The target is the PTS sugar transporter subunit IIA from a Phycisphaerae bacterium.

Target sequence: MTELTEYLTPERVVVLKSVTKADALGELVDVLVATDGGVSAEELIKEVWKREDLMSTGIGNGLAIPHVRMSGIRLAAMVVGVSRAGIDDYESLDKKPVHIIVLIAAPEGAHETYIRMLAKVADVLKEDTLRQAAIEADEPATIHRILTEGKA

Starting binder: MKKEEELKKKLEFLENKLEFLLDKYQEVKEKLEEFKRNGKENSEEYKEVEKELYKLENQFDIVMSGYLSVAFQNGDSKGIYDFLEELYKKLQ

Modelled complex:
Amino acid sequence: MTELTEYLTPERVVVLKSVTKADALGELVDVLVATDGGVSAEELIKEVWKREDLMSTGIGNGLAIPHVRMSGIRLAAMVVGVSRAGIDDYESLDKKPVHIIVLIAAPEGAHETYIRMLAKVADVLKEDTLRQAAIEADEPATIHRILTEGKA
Amino acid sequence: MKKEEELKKKLEFLENKLEFLLDKYQEVKEKLEEFKRNGKENSEEYKEVEKELYKLENQFDIVMSGYLSVAFQNGDSKGIYDFLEELYKKLQ
């Protein structure tokens, strides 16, 4: 089992229906709000875009890690969206489509929690075979198993 | 060879920058806590220090994105986890 098990529940993994960055981020925010009733979808998406406007979170290798720290969040959360086709307009440092989006939401002032979550994402998704297996999976449950068990 | 050494130096530079920014973040955060302990969280001085904290957070996020991009593209993922856990422990 990977350490992502701490932060990633099966309900927070989705196969993205969206084909644009904006729609994909909206889809992930909707998942977070549906599974955590204490946060406004409108406020959350606004804060996500405020952060994205500083610099895109597409870091290469098909991965983006949008994140937000805001006072309306009581418990840190992670939502994973996967697009087999890829999101072409999600600007990435290697200029390739984004296939895996990991949304990290943390309470205001929780830098340590954010850093810890980022370390766990990096540890799992460093493996090309795991990223590719997750991208090719057709079911959220399969993606969740791949990421939490660390096996293709 | 020269490429691998240049990449190692680049990663070390980014890691050092992240550590520096985290240290500054903690200093500024302690200033804010001192204001709160003295009942001054509504002062103009407090608001200016809050702006400094926000600026440091943004700088940290930008440098972190660059760090991750360089490290993932060059296969140094094992070092990423260890470094980030070190940063986490500094905040405890």
């Amino acid at each position: 089992m990977t350490e992502l098990t701490e932060y990633l529940t099966p309900e927070r993994v989705v196969v993205l229906k969206s084909v644009t960055k904006a729609d994909a981020l909206g889809e992930l925010v909707d998942v977070l709000v549906a599974t955590d009733g204490g946060v406004s979808a409108e406020e959350l998406i606004k804060e996500v875009w405020k952060r994205e406007d500083l610099m895109s979170t597409g870091i290469g290798n098909g991965l983006a890690i949008p994140h937000v720290r805001m006072s309306g969040i009581r418990l840190a959360a992670m939502v994973v969206g996967v697009s087999r086709a890829g999101i072409d307009d999600y600007e990435s440092l290697d200029k390739k489509p984004v296939h895996i989006i990991v949304l990290i939401a943390a309470p205001e002032g929780a830098h340590e929690t954010y850093i810890r979550m980022l370390a766990k994402v990096a540890d799992v998704l460093k493996e090309d075979t795991l990223r590719q297996a997750a991208i090719e999976a057709d079911e959220p449950a399969t993606i969740h198993r791949i990421l939490t068990e660390g096996k293709a | 060879m020269k490429k691998e050494e240049e990449l190692k130096k680049k990663l070390e530079f980014l890691e050092n920058k992240l550590e520096f920014l985290l240290d500054k973040y903690q200093e500024v955060k302690e200033k804010l806590e001192e204001f709160k302990r003295n009942g001054k969280e509504n002062s103009e001085e407090y608001k200016e220090v809050e702006k400094e904290l926000y600026k440091l957070e943004n700088q940290f996020d930008i440098v972190m994105s660059g760090y991750l991009s360089v490290a993932f593209q060059n296969g140094d993922s094992k070092g990423i986890y260890d470094f980030l856990e070190e940063l986490y422990k500094k905040l405890q």

All structures and binding effects described here are predicted by computation, and none has been measured.

## Trial 1

In the binder's second helix, I62 packs on target M55 and Q73 grazes the loop around target N61; in its third, L91 lies against target H111 and E112. What do I62->L, Q73->E and L91->V do together?

Prediction: The variant is expected to be a weaker binder, so the starting design remains the parent. L62 and E73 make no steady contact, and V91 keeps E112 but leaves H111. Thinner packing probably outweighs V91's new backbone hydrogen bond to target R116.

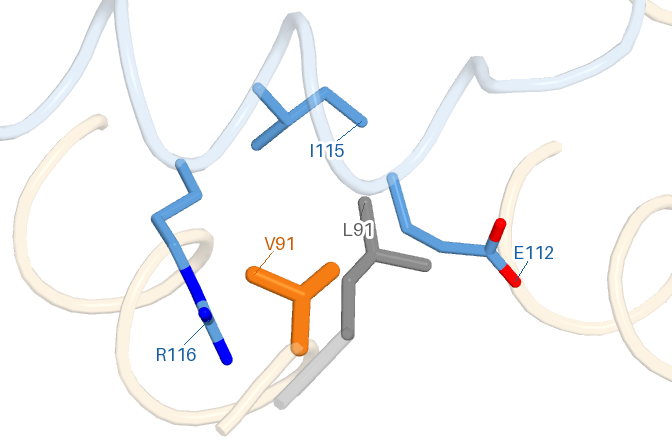
L91->V near target E112, I115 and R116, with the old binder overlaid on the new pose (old side chain gray, new orange, target blue). The close-ups each come from a single predicted structure, whose polar contacts are dashed; a bond that most other predictions lack is treated as absent in the text.

## Trial 2

Binder E57, in helix 2, brushes target R69 and H111, while D61 forms salt bridges with target R51 and R69. Helix 3's Y88 packs on target E112 and hydrogen-bonds to R116. How do E57->H, D61->L and Y88->H fare?

Prediction: A large predicted loss, with no reliable binding pose. Putting leucine among the target's arginines is a plausible cause, though the mutations cannot be separated.

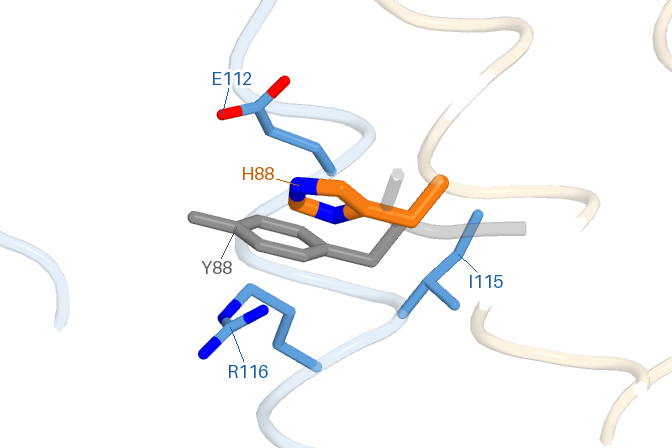
Y88->H beside target E112, I115 and R116.

## Trial 3

Binder S65, in helix 2, only just reaches target R51, I59 and L93, and K78, in the following loop, skims target K126. What follows from S65->E and K78->I?

Prediction: Binding is expected to stay about the same, and the parent is kept. I78 makes no steady contact. E65 packs on target I59 and I65 and pairs with R51, but binder D61 loses its own bridge to R51, suggesting a mere trade.

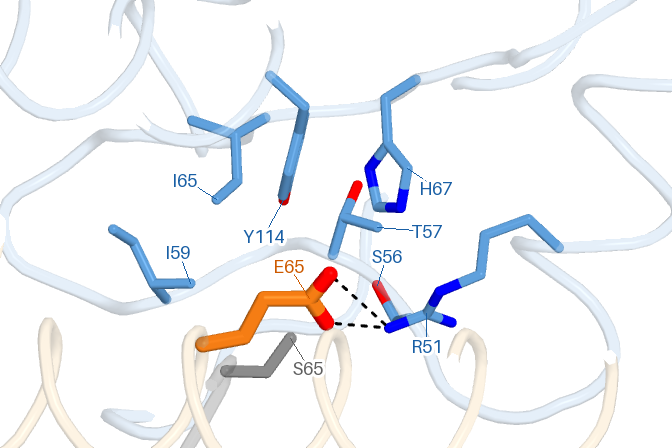
S65->E among target R51, I59 and I65.

## Trial 4

Binder L68, in helix 2, rests on target I59, and L84, in helix 3, on target L118 and A119. What happens with L68->P and L84->Q?

Prediction: The pair is predicted to be very harmful, leaving no trustworthy pose. Proline tends to break helices, and glutamine is a polar group facing a nonpolar patch; either could be responsible.

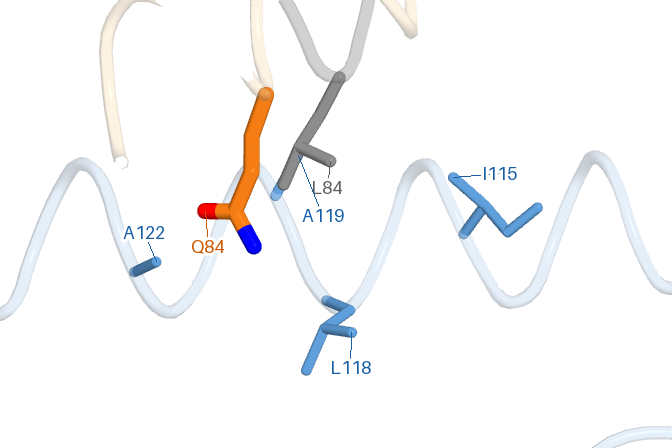
L84->Q facing target I115, L118, A119 and A122.

## Trial 5

On binder helix 3, Y81 hydrogen-bonds to target E3 and packs on A119 and D123. E85 pairs with target R116 but sits near the like-charged E3. What is the effect of Y81->F and E85->R?

Prediction: A predicted loss, so the parent stands. F81 packs on target D123 and K126, and R85 forms a salt bridge with D123. These may not repay the lost links to E3 and R116, or binder L84's separation from target L118.

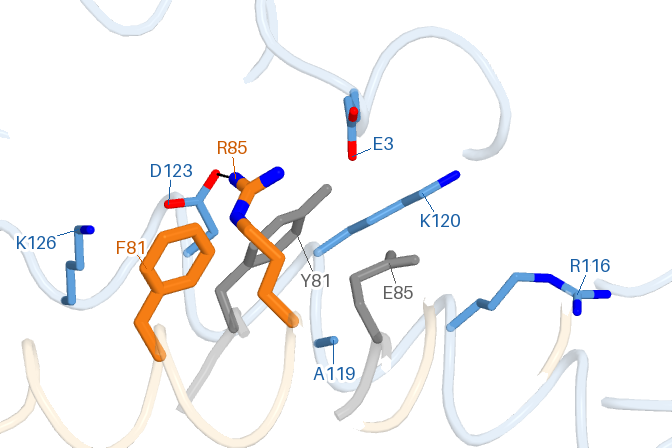
Y81->F and E85->R near target E3, R116, D123 and K126.

## Trial 6

Binder S65 still makes only glancing contact around target I59, as does K78 with target K126. How about S65->M and K78->S?

Prediction: This is expected to be a stronger binder, and it becomes the parent. M65 packs on target T57, I59 and H67, and binder D61 gains a hydrogen bond to target Y114. Since S78 remains marginal, methionine filling the space serine left is the likelier explanation.

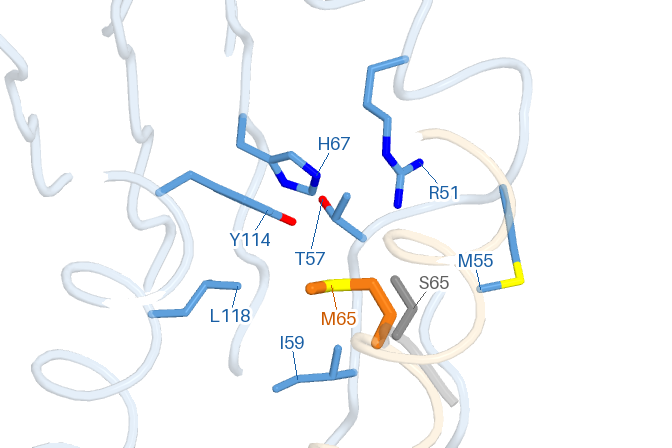
S65->M among target T57, I59, H67 and Y114.

## Trial 7

Binder D61 engages target R51, H67, R69 and Y114. Further along helix 2, S69 packs on target I59 and hydrogen-bonds to its backbone. What comes of D61->Q and S69->A?

Prediction: The mutations are predicted to be harmless but no improvement, and are set aside. Q61 hydrogen-bonds to target R51 and H67, A69 still packs on I59, and binder E57 takes over the bridge to target R69. Position 61 apparently can do without charge if polar bonds remain.

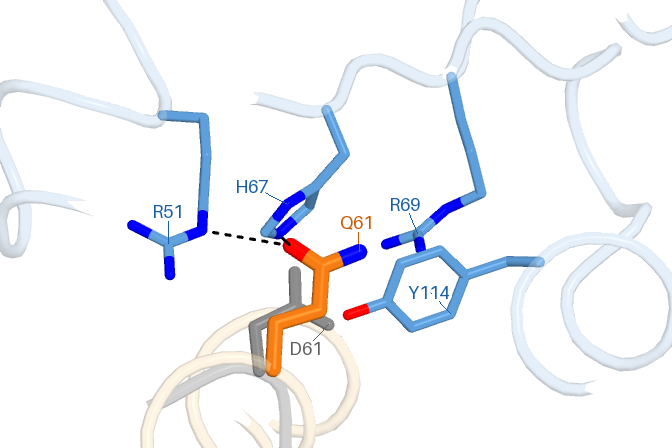
D61->Q beside target R51, H67, R69 and Y114.

## Trial 8

Binder K8, in helix 1, has no steady target contact. Y81 meets target E3, A119 and D123, and Y88 meets target E112 and R116. What do K8->R, Y81->K and Y88->V bring?

Prediction: A predicted gain, and all three enter the parent. K81 forms salt bridges with E3 and D123, V88 adds packing on target I115 while giving up the hydrogen bond to R116, and R8 stays uninvolved. Charge matching and nonpolar packing may both contribute.

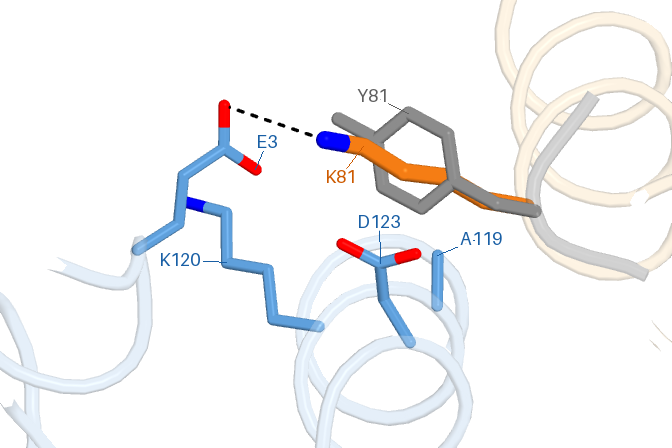
Y81->K near target E3 and D123.

## Trial 9

Binder Y25, in helix 1, packs on and hydrogen-bonds to target H111, while G66, in helix 2, scarcely reaches target L93. Where do Y25->F and G66->R lead?

Prediction: The pair is predicted to be helpful and is carried forward. F25 keeps the packing on H111, R66 stays peripheral, and binder M65 now reaches target M55, though D61 loses its bridge to target R69. The contacts offer no clear explanation; replacing glycine may steady the helix.

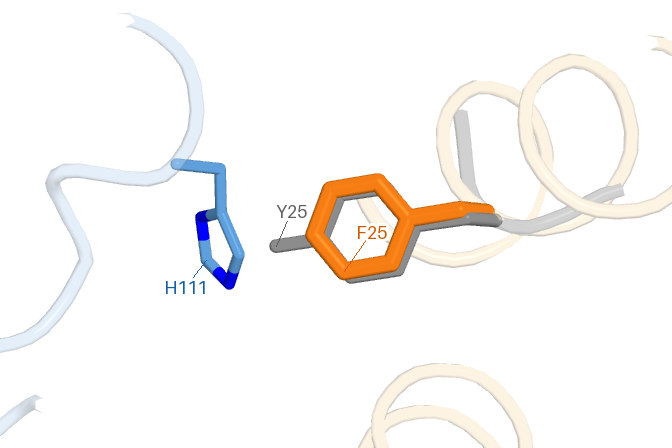
Y25->F against target H111.

## Trial 10

Binder E27, in helix 1, has no steady target contact, whereas E57 now packs on and hydrogen-bonds to target H111. What results from E27->A and E57->Q?

Prediction: Little change is expected, and the parent stays. A27 remains uninvolved and Q57 moves to target R69. Binder D61 regains its bridge to that arginine but leaves target H67, so the exchanges seem to cancel.

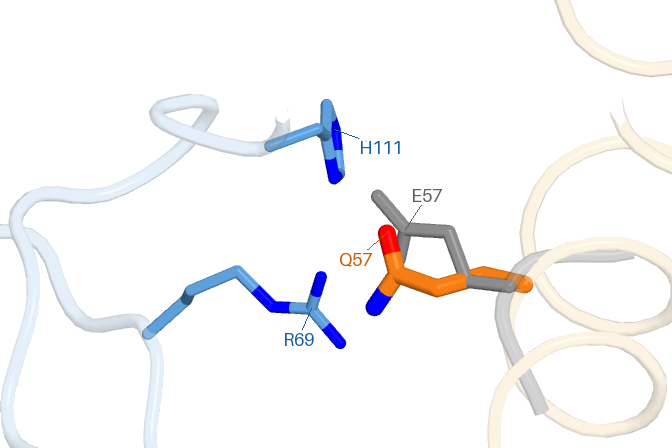
E57->Q near target R69 and H111.

## Trial 11

Binder E57 holds target H111, and F72, late in helix 2, nestles against target L63, A122, L125 and K126. How does the design respond to E57->Y and F72->D?

Prediction: It is expected to be a much weaker binder and is dropped. Y57 touches target R69, H111 and Y114, but D72 abandons the largely nonpolar pocket for target N61. Emptying that pocket is the probable cost, and binder M64 also loses target L118.

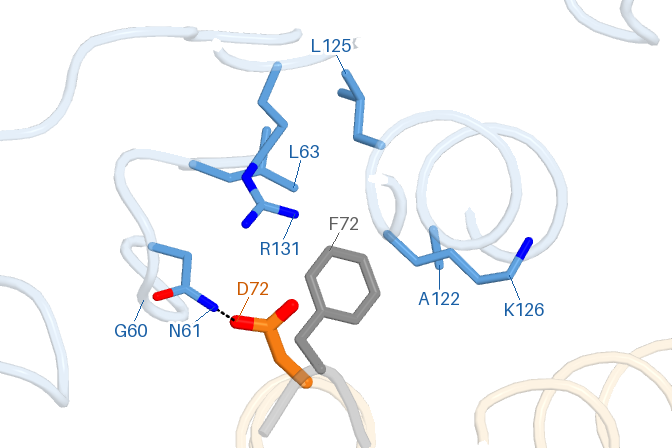
F72->D near target N61, L63, A122, L125 and K126.

## Trial 12

With binder F72 in that pocket and L84 on target I115, L118 and A119, what do F72->A and L84->F do?

Prediction: They are predicted to be harmful, leaving the parent in place. A72 makes only a backbone hydrogen bond to target N61, and F84 keeps I115 and A119 but misses L118. The result again suggests that the pocket needs filling, although F84 may share the blame.

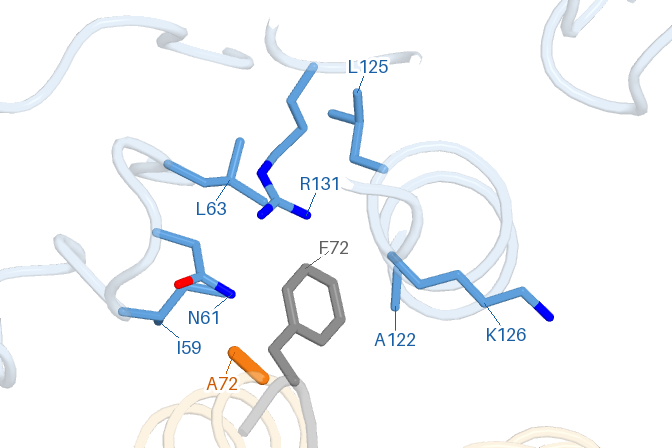
F72->A near target N61, L63, A122 and L125.

## Trial 13

In binder helix 2, Y54 grazes target K50, and I62 packs on target L54 and M55. What is the outcome of Y54->L and I62->E?

Prediction: No real gain or loss is predicted, and neither mutation is kept. The new leucine makes no steady contact, while E62 still rests on M55. Position 62 seems not to require a hydrophobic residue.

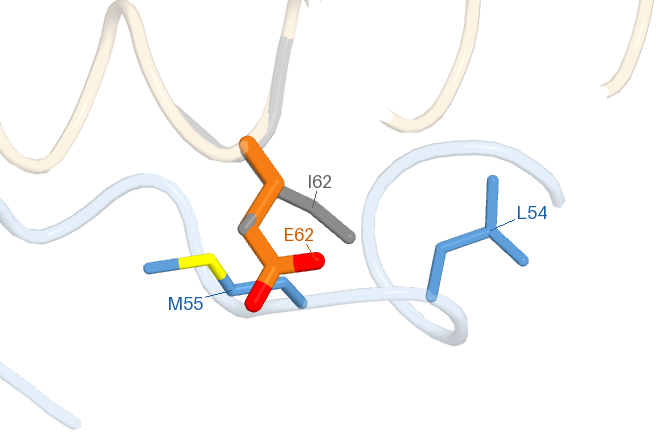
I62->E beside target L54 and M55.

## Trial 14

Binder F25 lies on target H111, helix 2's F60 on target I115, and I62 on target L54 and M55. What happens with F25->V, F60->I and I62->L?

Prediction: A large predicted loss, so the parent is retained. L62 keeps M55, but V25 and I60 lose steady contact. Smaller side chains probably cannot reach as the rings did, though leucine at 62 also featured in trial 1's predicted loss.

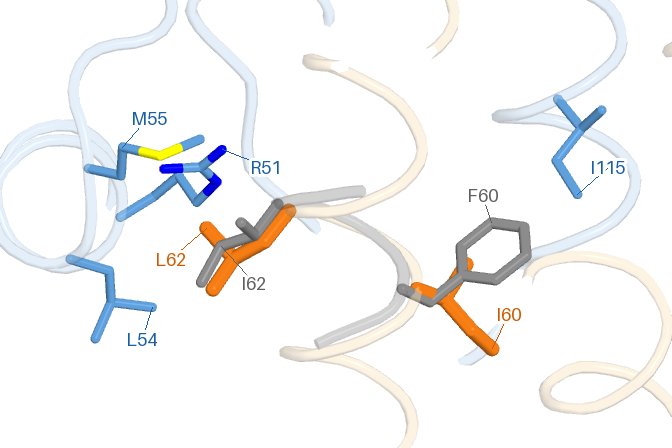
I62->L and F60->I near target L54, M55 and I115.

## Trial 15

Binder M65 spans target M55, T57, I59, H67 and L118, and V88 covers target E112, I115 and R116. How do M65->Q and V88->A compare?

Prediction: The pair is predicted to be roughly neutral and is not adopted. A88 retains I115 and R116. Q65 packs on M55 and T57 and hydrogen-bonds to the backbone of target S56 and G58, perhaps offsetting the lost packing.

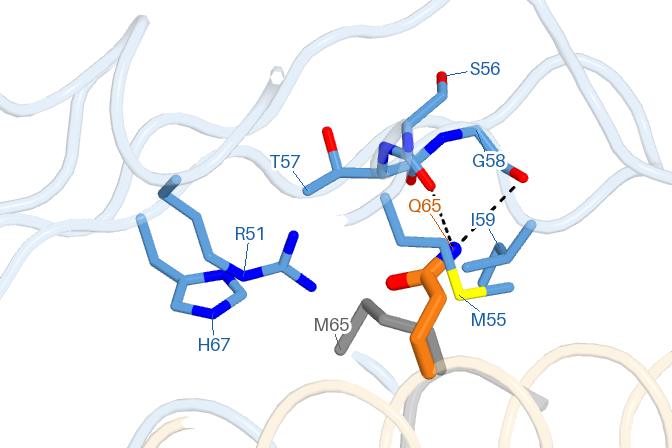
M65->Q among target M55, S56, T57 and G58.

## What the predictions favor

The best design comes from trial 9 and carries K8->R, Y25->F, S65->M, G66->R, K78->S, Y81->K and Y88->V. Its modelled interface is confident, and it is expected to be a much stronger binder than the start.

Final binder: MKKEEELRKKLEFLENKLEFLLDKFQEVKEKLEEFKRNGKENSEEYKEVEKELYKLENQFDIVMMRYLSVAFQNGDSSGIKDFLEELVKKLQ

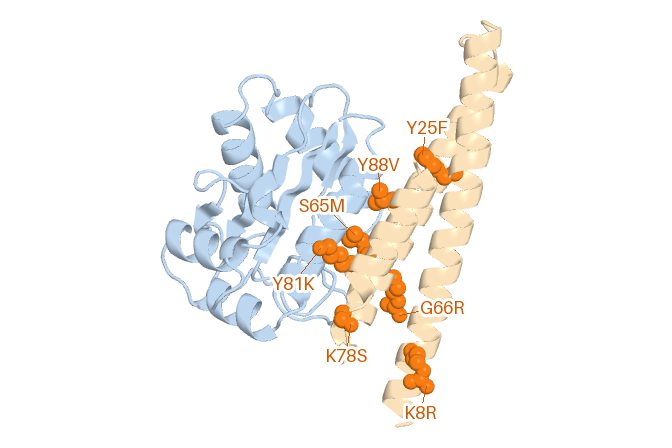
The final complex, with the target pale blue, the binder pale orange and side chains that differ from the start as orange spheres.

The predictions favor a nonpolar core: a large ring at binder position 72 against target L63, A122 and L125, leucine at 84 on target I115, L118 and A119, and aromatics at 25 and 60 for target H111 and I115. Position 65 suits a long, uncharged side chain, methionine or glutamine.

Around that core, they favor a polar residue at binder position 61 facing target R51 and H67, lysine at 81 between target E3 and D123, and a small nonpolar residue at 88. They argue against shrinking the aromatics, placing charge at 72, or putting proline within helix 2. Because every trial combines mutations, each of these preferences remains an inference.